The surface this binder covers is built from helices, with aromatic and aliphatic side chains set among charged ones. It belongs to a DUF5082 domain-containing protein from Clostridium, and the binder is an antibody Fv. All structures and changes in binding here come from computation, not measurement.

Target: MGDKEYYKTKMVEYEKARDKLASYKEELDRYLDSCRTDFKDFNTVYEASYNLQGEVMDNFNYKSEDFSKEVNQLFGKIEDDISIIDNQRAEADELYNKYRQLYEEACECDN

Starting design: VH: QVQLQQSGTELVMPGASVKMSCKASGYTFTDYDMHWVKQRPGQGLEWIGSIYPGKGKTSHNEKFKGKATLTVDESSSTAYMQLSSLTSEDSAVYFCSRVDPPLGIADYWGQGTSVTVSS VL: DIVLTQSPAILSVSPGERVSFSCRASQNVYQLLHWYQQRTNESPRLIIKYEDMLESGIPSRFSGSGSGTDFTLSINSVESEDIADYYCQQSTYDPTTFGGGTKLELK

Modelled complex:
């Protein structure tokens, strides 16, 4: 494989990697927004029920607090994953630009 | 063309150390991570650790901390792995591979170095 | 650490059969899941990257698919040269990890 073909191959591969990672980041952003909306809706029902008395309310409150803790941990993990993926996307974009420039320079030398 | 040439077969005594090499050519040595992978006979691939030649930064599988030491010589484009306190469990083929730092793809592999720890 | 579980450990096939290899991750590894082939006494060779992208020079009978935690490598018509061990690798999370492998052999 000549240098020009090698550069083009790498450029195309990193462009695809960047675009796939960008699409997955967008998907995670939408998923997080959906989870936040569902959690807000759950809290609305929880607040509406806080006037209940006695043993039923005590059990409900305990289970609701455990659920909220688990949901907040999920939000944190999704946010961390978005950061990981966006960093990988940005690095793929840098490599794409590197090989795009090398490819363009190789094309100019042919002229 | 990218090429990773590893050092030859090692026969060693238990308790000894061995240092193997992986000479890289055909690319800018400091642009890629170098990974080391263990494979015992009839077994799968086990990641040992990595080194980034430009800064000498290393990362290890917890299982191999204290066992494997990773170094590089930029002037000769050569990566090294030293295994210490050898036991029969260390008898394996050891591969080096070039890995794309941001994406983690091992696109080129050395031919492997066979280590046999005799009793 | 992310555990990649490959199943089955051994696949026995006749030439021309379609075969699928399973790789299951202990948590979502997104798209950074790659596949390697290792023939007897050879080094591993990259065959599929980013879940489904065929590496240059690899026959089109190989394909990858999957998402999240469940990934599949497929060969649509096995040839004798495909007899090898196959490994998946995730590179999303540090440290990078490999699956235990699946051996493809002739019946």
């Amino acid at each position: 494989m000549g240098d020009k073909e090698y550069y083009k191959t790498k450029m195309v591969e990193y462009e695809k990697a960047r675009d796939k990672l960008a699409s997955y980041k967008e998907e995670l952003d939408r998923y997080l927004d959906s989870c936040r909306t569902d959690f807000k809706d759950f809290n609305t029902v929880y607040e509406a029920s806080y006037n209940l008395q006695g043993e039923v309310m005590d059990n409900f409150n305990y289970k609701s607090e455990d659920f909220s803790k688990e949901v907040n941990q999920l939000f944190g993990k999704i946010e961390d994953d978005i950061s990981i993926i966006d960093n990988q996307r940005a690095e793929a974009d840098e490599l794409y630009n590197k090989y795009r420039q090398l490819y363009e320079e190789a094309c100019e030398c042919d002229n | 063309q990218v090429q990773l040439q590893q050092s030859g077969t090692e026969l060693v005594m238990p308790g000894a150390s061995v240092k193997m090499s992986c000479k890289a050519s055909g690319y800018t040595f400091t642009d890629y991570d170098m990974h080391w992978v263990k494979q015992r006979p009839g077994q799968g691939l086990e990641w040992i650790g990595s080194i980034y030649p430009g800064k000498g930064k290393t990362s290890h599988n917890e299982k191999f901390k204290g066992k494997a030491t990773l170094t590089v010589d930029e002037s000769s484009s050569t990566a090294y792995m030293q295994l210490s306190s050898l036991t029969s469990e260390d008898s394996a083929v050891y591969f080096c591979s070039r890995v794309d730092p941001p994406l983690g793809i091992a696109d080129y592999w050395g031919q492997g170095t066979s280590v046999t720890v005799s009793s | 650490d992310i555990v990649l579980t490959q199943s089955p450990a051994i696949l026995s096939v006749s030439p021309g059969e379609r075969v699928s290899f399973s790789c299951r991750a202990s948590q979502n590894v997104y798209q950074l899941l790659h596949w390697y082939q290792q023939r007897t006494n050879e080094s591993p060779r990259l065959i599929i990257k980013y879940e489904d992208m065929l590496e240059s020079g690899i026959p089109s009978r190989f394909s990858g698919s999957g998402s999240g935690t469940d990934f599949t490598l497929s060969i649509n018509s096995v040839e004798s040269e495909d007899i090898a061990d196959y490994y998946c690798q995730q590179s999303t999370y540090d440290p990078t990890t490999f699956g235990g492998g699946t051996k493809l052999e002739l019946k």

Binder residues carry H: or L: for the heavy or light chain, and target residues have no prefix. Numbering is sequential along each chain. Each design is made from, and compared with, the best so far, called the incumbent.

If we swap in L:Tyr30Ile, in CDR-L1, does the binder hold the target any differently?

Prediction: Yes, it holds less well. The tyrosine lies against Tyr24, Leu28, Asp81 and Ile85 and hydrogen-bonds to Asp81. Isoleucine, shorter and without a hydroxyl, loses that bond and the contact with Leu28. A new salt bridge from L:Glu51 to Lys20 apparently cannot compensate.

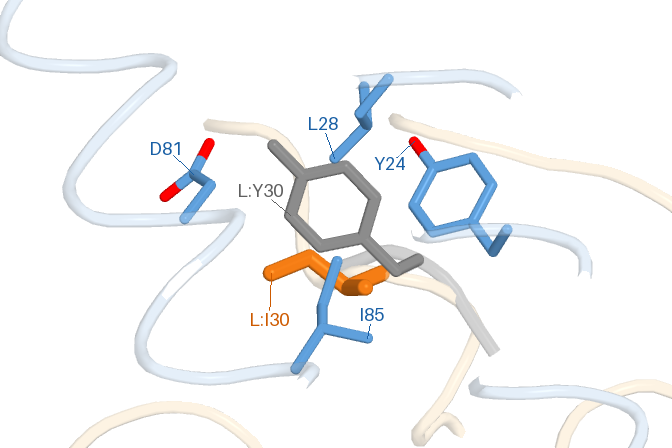
L:Tyr30Ile beside Tyr24, Leu28, Asp81 and Ile85, with the old side chain gray, the new one orange and the target's residues blue. Throughout, dashed lines are the polar contacts of just the one model drawn; the text counts only contacts that most of the models share.

In what direction, if any, do L:Asp52Asn in CDR-L2 and L:Tyr93Phe in CDR-L3 together move binding?

Prediction: Downward. In the incumbent, L:Asp52 forms a salt bridge with Lys20, while L:Tyr93 hydrogen-bonds to Lys77 and Asp81 and rests on Ile84. The mutations remove a charge and a hydroxyl, so either could be responsible. The variant has no reliable pose from which to read new contacts.

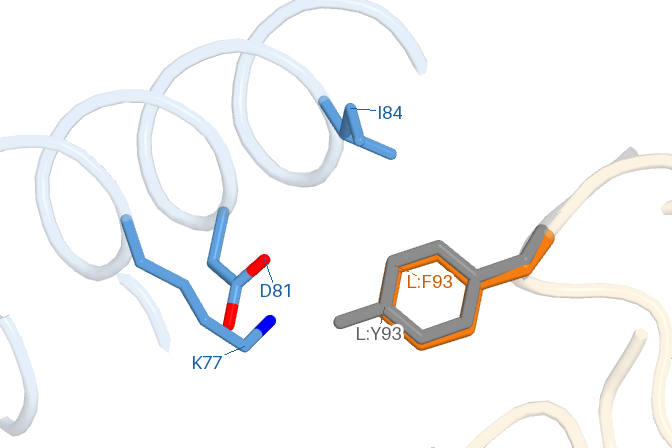
L:Tyr93Phe with Lys77, Asp81 and Ile84.

A colleague thinks H:Tyr32Leu, in CDR-H1, weakens binding. Is that so?

Prediction: No, binding is comparable. The tyrosine's hydrogen bond to Tyr99 goes, and leucine finds no lasting partner, while L:Tyr50 gains contact with Lys20. The bond to Tyr99 seems dispensable here.

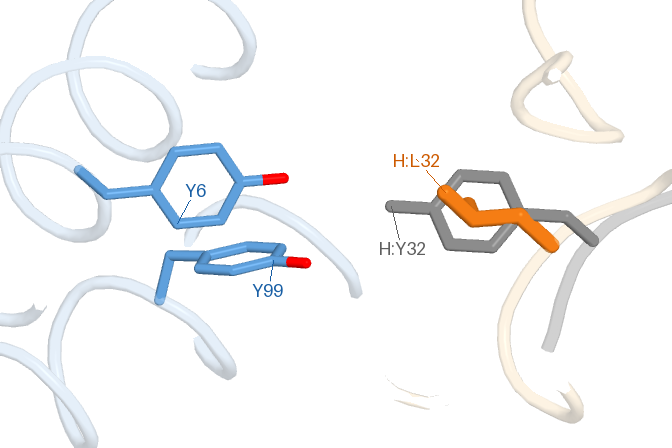
H:Tyr32Leu with Tyr6 and Tyr99.

True or false: combining H:Asp100Met in CDR-H3 with L:Leu32Tyr in CDR-L1 outperforms the incumbent.

Prediction: False, it underperforms by a wide margin. H:Asp100 hydrogen-bonds to Tyr14, and L:Leu32 sits against Gln88. Methionine is a poor hydrogen-bond partner and tyrosine may be too bulky, but the variant cannot be placed with confidence, and the two effects cannot be separated.

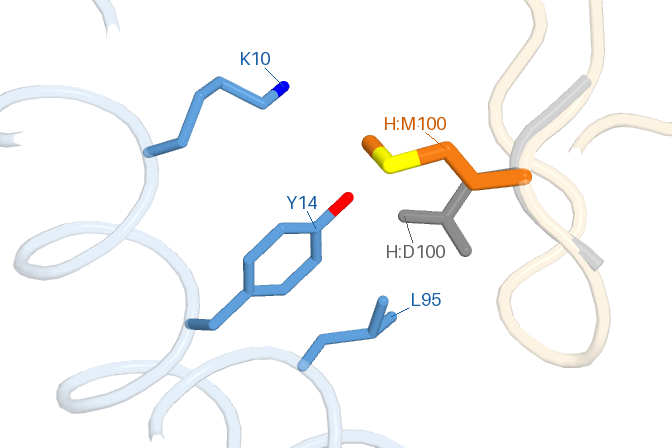
H:Asp100Met overlaid on the incumbent's pose, with Lys10, Tyr14 and Leu95.

With H:Arg98Met in CDR-H3, does the hold on the target change?

Prediction: Not really. The arginine sits near Lys10, positive against positive, whereas neutral methionine makes no steady contact. Elsewhere L:Met53 meets Lys20 and L:Ser56 hydrogen-bonds to Glu13. These apparent gains bring no clear benefit, so the repulsion may be mild.

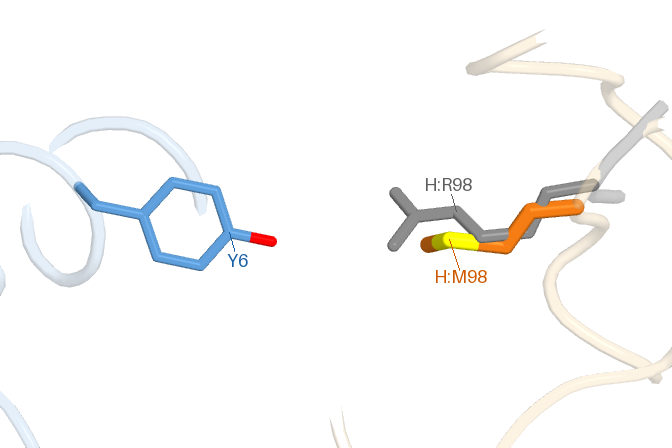
H:Arg98Met with Tyr6.

Which way, if at all, does L:Tyr93Lys shift binding?

Prediction: Sharply downward, with no dependable pose. Lysine could in principle pair with Asp81, but it also brings positive charge toward Lys77 and has no ring to lay against Ile84. Tyrosine's combination of a flat surface and a hydroxyl probably suits this mixed patch better.

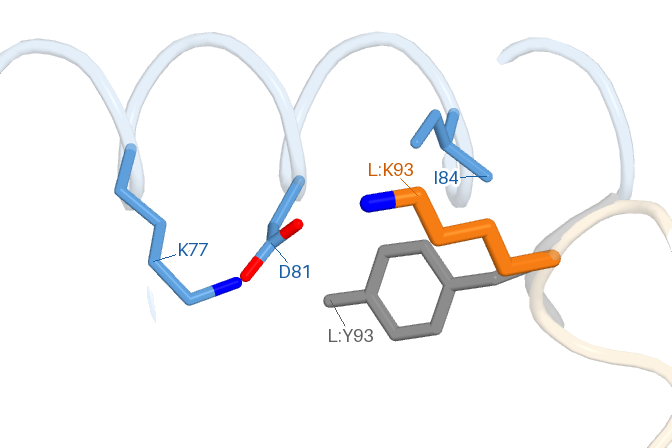
L:Tyr93Lys overlaid on the incumbent's pose, with Lys77, Asp81 and Ile84.

Is a colleague right that H:Pro102Arg in CDR-H3, together with L:Gln31Asp in CDR-L1, binds more poorly?

Prediction: Yes, it binds more poorly. The proline nestles against Glu91 and Leu95, and the glutamine against Lys20 and Tyr24. Arginine near Glu91 and aspartate near Lys20 look complementary, yet no convincing pose emerges. Close fit may matter more than charge at one or both sites.

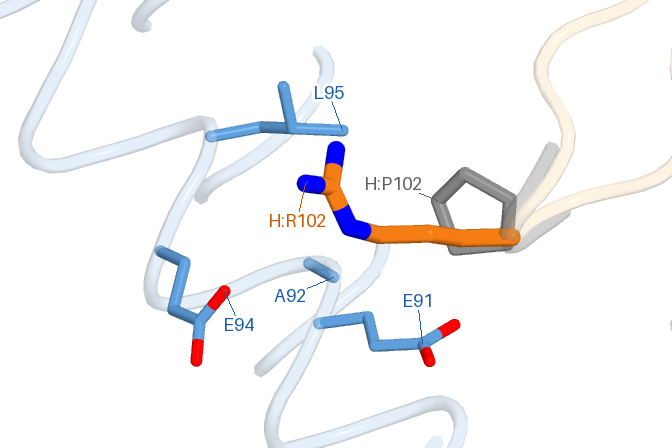
H:Pro102Arg overlaid on the incumbent's pose, with Glu91, Ala92, Glu94 and Leu95.

True or false: L:Tyr30Phe binds better than the incumbent.

Prediction: False, it binds worse, and its pose is uncertain. Phenylalanine keeps the ring but lacks the hydroxyl that bonds to Asp81. Isoleucine lacks it too, so both results suggest that this hydrogen bond matters and that hydrophobic bulk alone is insufficient.

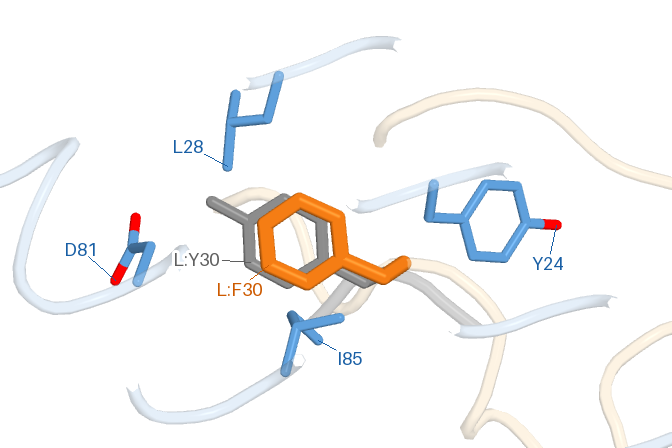
L:Tyr30Phe with Tyr24, Leu28, Asp81 and Ile85.

If we introduce L:Tyr50Phe and L:Ser56Ile, both in CDR-L2, is the target held any differently?

Prediction: Yes, it is held better. L:Tyr50 rests on Ala17, and phenylalanine extends that contact to Lys20 and Leu21. L:Ser56 has no steady partner, but isoleucine reaches Met1 and Thr9. Meanwhile L:Lys49 replaces H:Arg98 as the positive charge near Lys10. Added nonpolar packing plausibly explains the gain, though neither mutation can claim it alone. Both pass into the new incumbent.

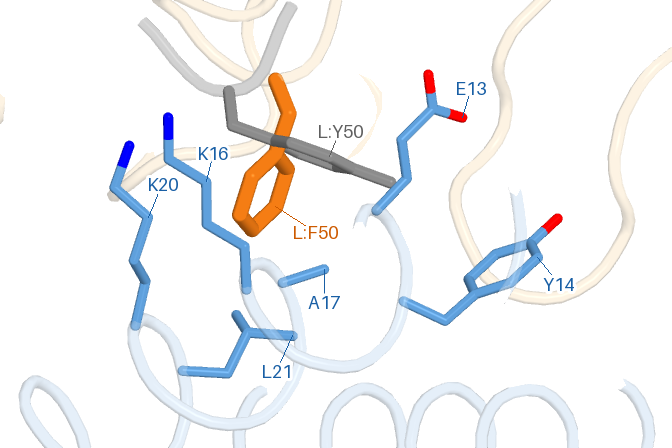
L:Tyr50Phe with Glu13, Tyr14, Lys16, Ala17, Lys20 and Leu21.

In what direction, if any, do L:Leu32Ile and the CDR-L2 mutation L:Glu51Asp take binding?

Prediction: Upward. Isoleucine keeps leucine's contact with Gln88 and adds Leu21, and the backbone of L:Ser91 gains a hydrogen bond to Gln88. The shorter aspartate gives up the salt bridge that L:Glu51 makes with Lys20 in the incumbent. A closer fit may outweigh that loss, though the individual contributions are unknown. This design becomes the incumbent.

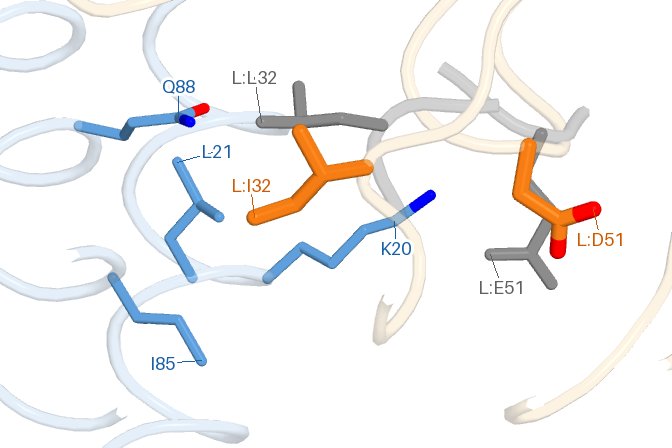
L:Leu32Ile and L:Glu51Asp with Lys20, Leu21, Ile85 and Gln88.

A colleague expects L:Tyr93Ile to bind more poorly than the incumbent. Does it?

Prediction: Yes, much more poorly. Tyrosine hydrogen-bonds to Lys77 and Asp81 and lies against Asp81 and Ile84, while isoleucine keeps no stable hold on any of them. A backbone hydrogen bond between L:Phe50 and Lys20 also disappears. As with lysine, the likely cost is losing the ring and hydroxyl together.

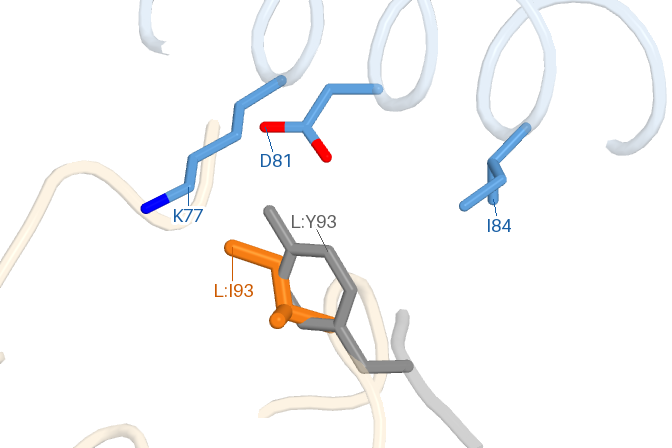
L:Tyr93Ile with Lys77, Asp81 and Ile84.

True or false: H:Pro102Arg paired with L:Phe50His beats the incumbent.

Prediction: False, it falls short, and the binder adopts a different pose. In the incumbent, the proline contacts Asn87, Gln88 and Glu91, with a backbone hydrogen bond to Gln88. Arginine instead forms a salt bridge with the target's Glu104 and lies against its like-charged Arg100. Histidine leaves phenylalanine's site at Ala17, Lys20 and Leu21 for Val12 and Lys16. Both designs containing H:Pro102Arg fare worse, but neither isolates it.

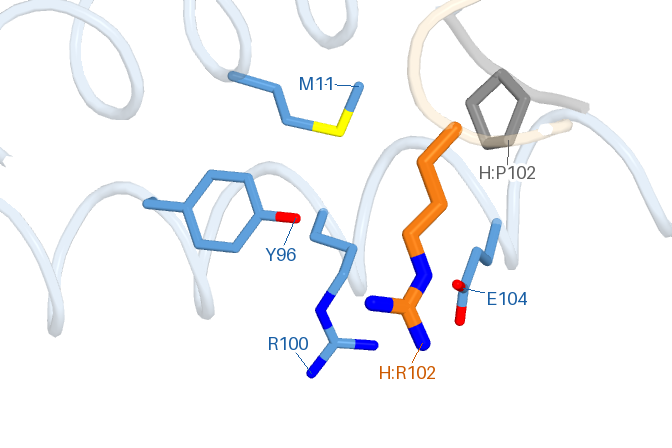
H:Pro102Arg with the target's Met11, Tyr96, Arg100 and Glu104, the incumbent overlaid on the variant's pose.

Does swapping in H:Leu103Pro, in CDR-H3, alter the binder's hold?

Prediction: Not appreciably. Leucine touches Gln88 and Glu91 in the incumbent, and proline retains only Gln88. Nearby, H:Pro101 gains contact with Leu95 and a backbone hydrogen bond to Tyr14, perhaps balancing the loss. The incumbent stays.

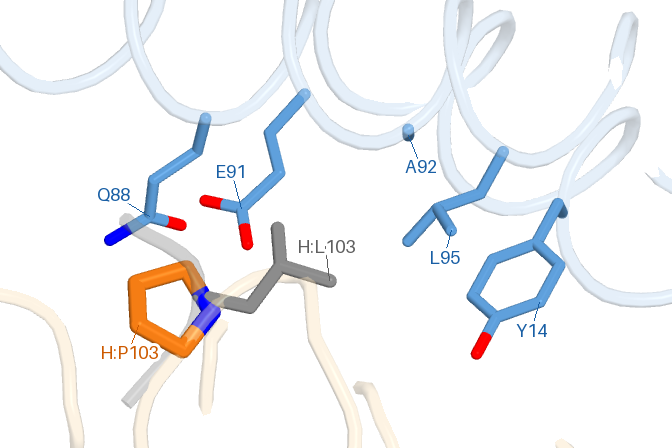
H:Leu103Pro with Tyr14, Gln88, Glu91, Ala92 and Leu95.

Where, if anywhere, does L:Ser91Gly in CDR-L3 move binding?

Prediction: Upward. The hydrogen bond to Gln88 uses the backbone, so it survives removal of the side chain. The backbone of L:Thr92 now bonds to Gln88 too, and H:Tyr32 bonds to Tyr99, while Lys20 loses its hydrogen bond with L:Phe50 and its salt bridge with L:Asp52. Glycine's small size and flexibility may let the loop settle around Gln88. The mutation joins the incumbent.

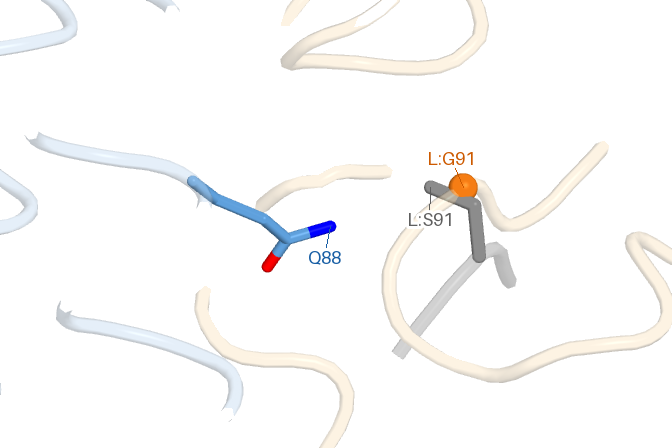
L:Ser91Gly with Gln88.

Is it true, as a colleague thinks, that L:Ile32Leu with L:Ile56Ser weakens binding?

Prediction: Yes, restoring these starting residues weakens it. Leucine still reaches Leu21, but serine only grazes Met1, where isoleucine lies against Tyr6 and Thr9. L:Gln31 loses contact with Lys20 and L:Met53 with Lys16, although L:Asp52 regains its salt bridge. The contacts suggest L:Ile56 is the greater loss, without proving it.

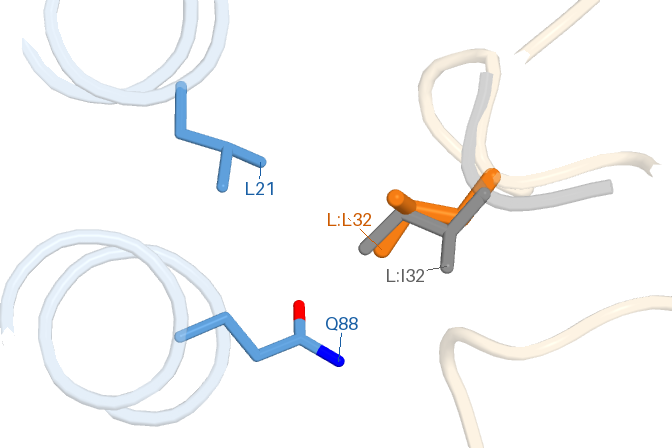
L:Ile32Leu with Leu21 and Gln88.

The best design overall carries L:Leu32Ile, L:Tyr50Phe, L:Glu51Asp, L:Ser56Ile and L:Ser91Gly, with the heavy chain unchanged. It is predicted to bind far better than the starting design, and its interface is modelled with confidence.

Final design: VH: QVQLQQSGTELVMPGASVKMSCKASGYTFTDYDMHWVKQRPGQGLEWIGSIYPGKGKTSHNEKFKGKATLTVDESSSTAYMQLSSLTSEDSAVYFCSRVDPPLGIADYWGQGTSVTVSS VL: DIVLTQSPAILSVSPGERVSFSCRASQNVYQILHWYQQRTNESPRLIIKFDDMLEIGIPSRFSGSGSGTDFTLSINSVESEDIADYYCQQGTYDPTTFGGGTKLELK

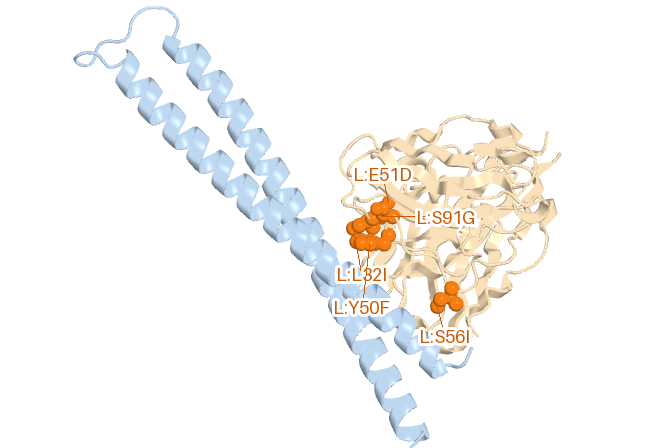
The final complex, with the target pale blue, the binder pale orange and side chains that differ from the start shown as orange spheres.

The predictions favor keeping L:Tyr30 and L:Tyr93, whose rings cover nonpolar target surface while their hydroxyls can bond to Asp81. They also favor nonpolar side chains along the light chain's contact face, although these arrive in paired mutations: L:Ile32 at Leu21, L:Phe50 at Ala17, Lys20 and Leu21, and L:Ile56 at Tyr6 and Thr9. At Gln88 they favor backbone hydrogen bonds, with L:Gly91 leaving room for the loop. In the heavy chain, H:Asp100 at Tyr14 and the compact H:Pro102 at Glu91, Ala92 and Leu95 are sensible to retain, though neither is tested alone.

H:Tyr32, H:Arg98 and H:Leu103 each tolerate the replacement tried, and salt bridges to Lys20 appear expendable. The predictions argue against replacing either key light-chain tyrosine, and call for caution with a bulky ring at L:Ile32 or with trading a close-fitting residue for a charged one merely because an opposite charge lies nearby.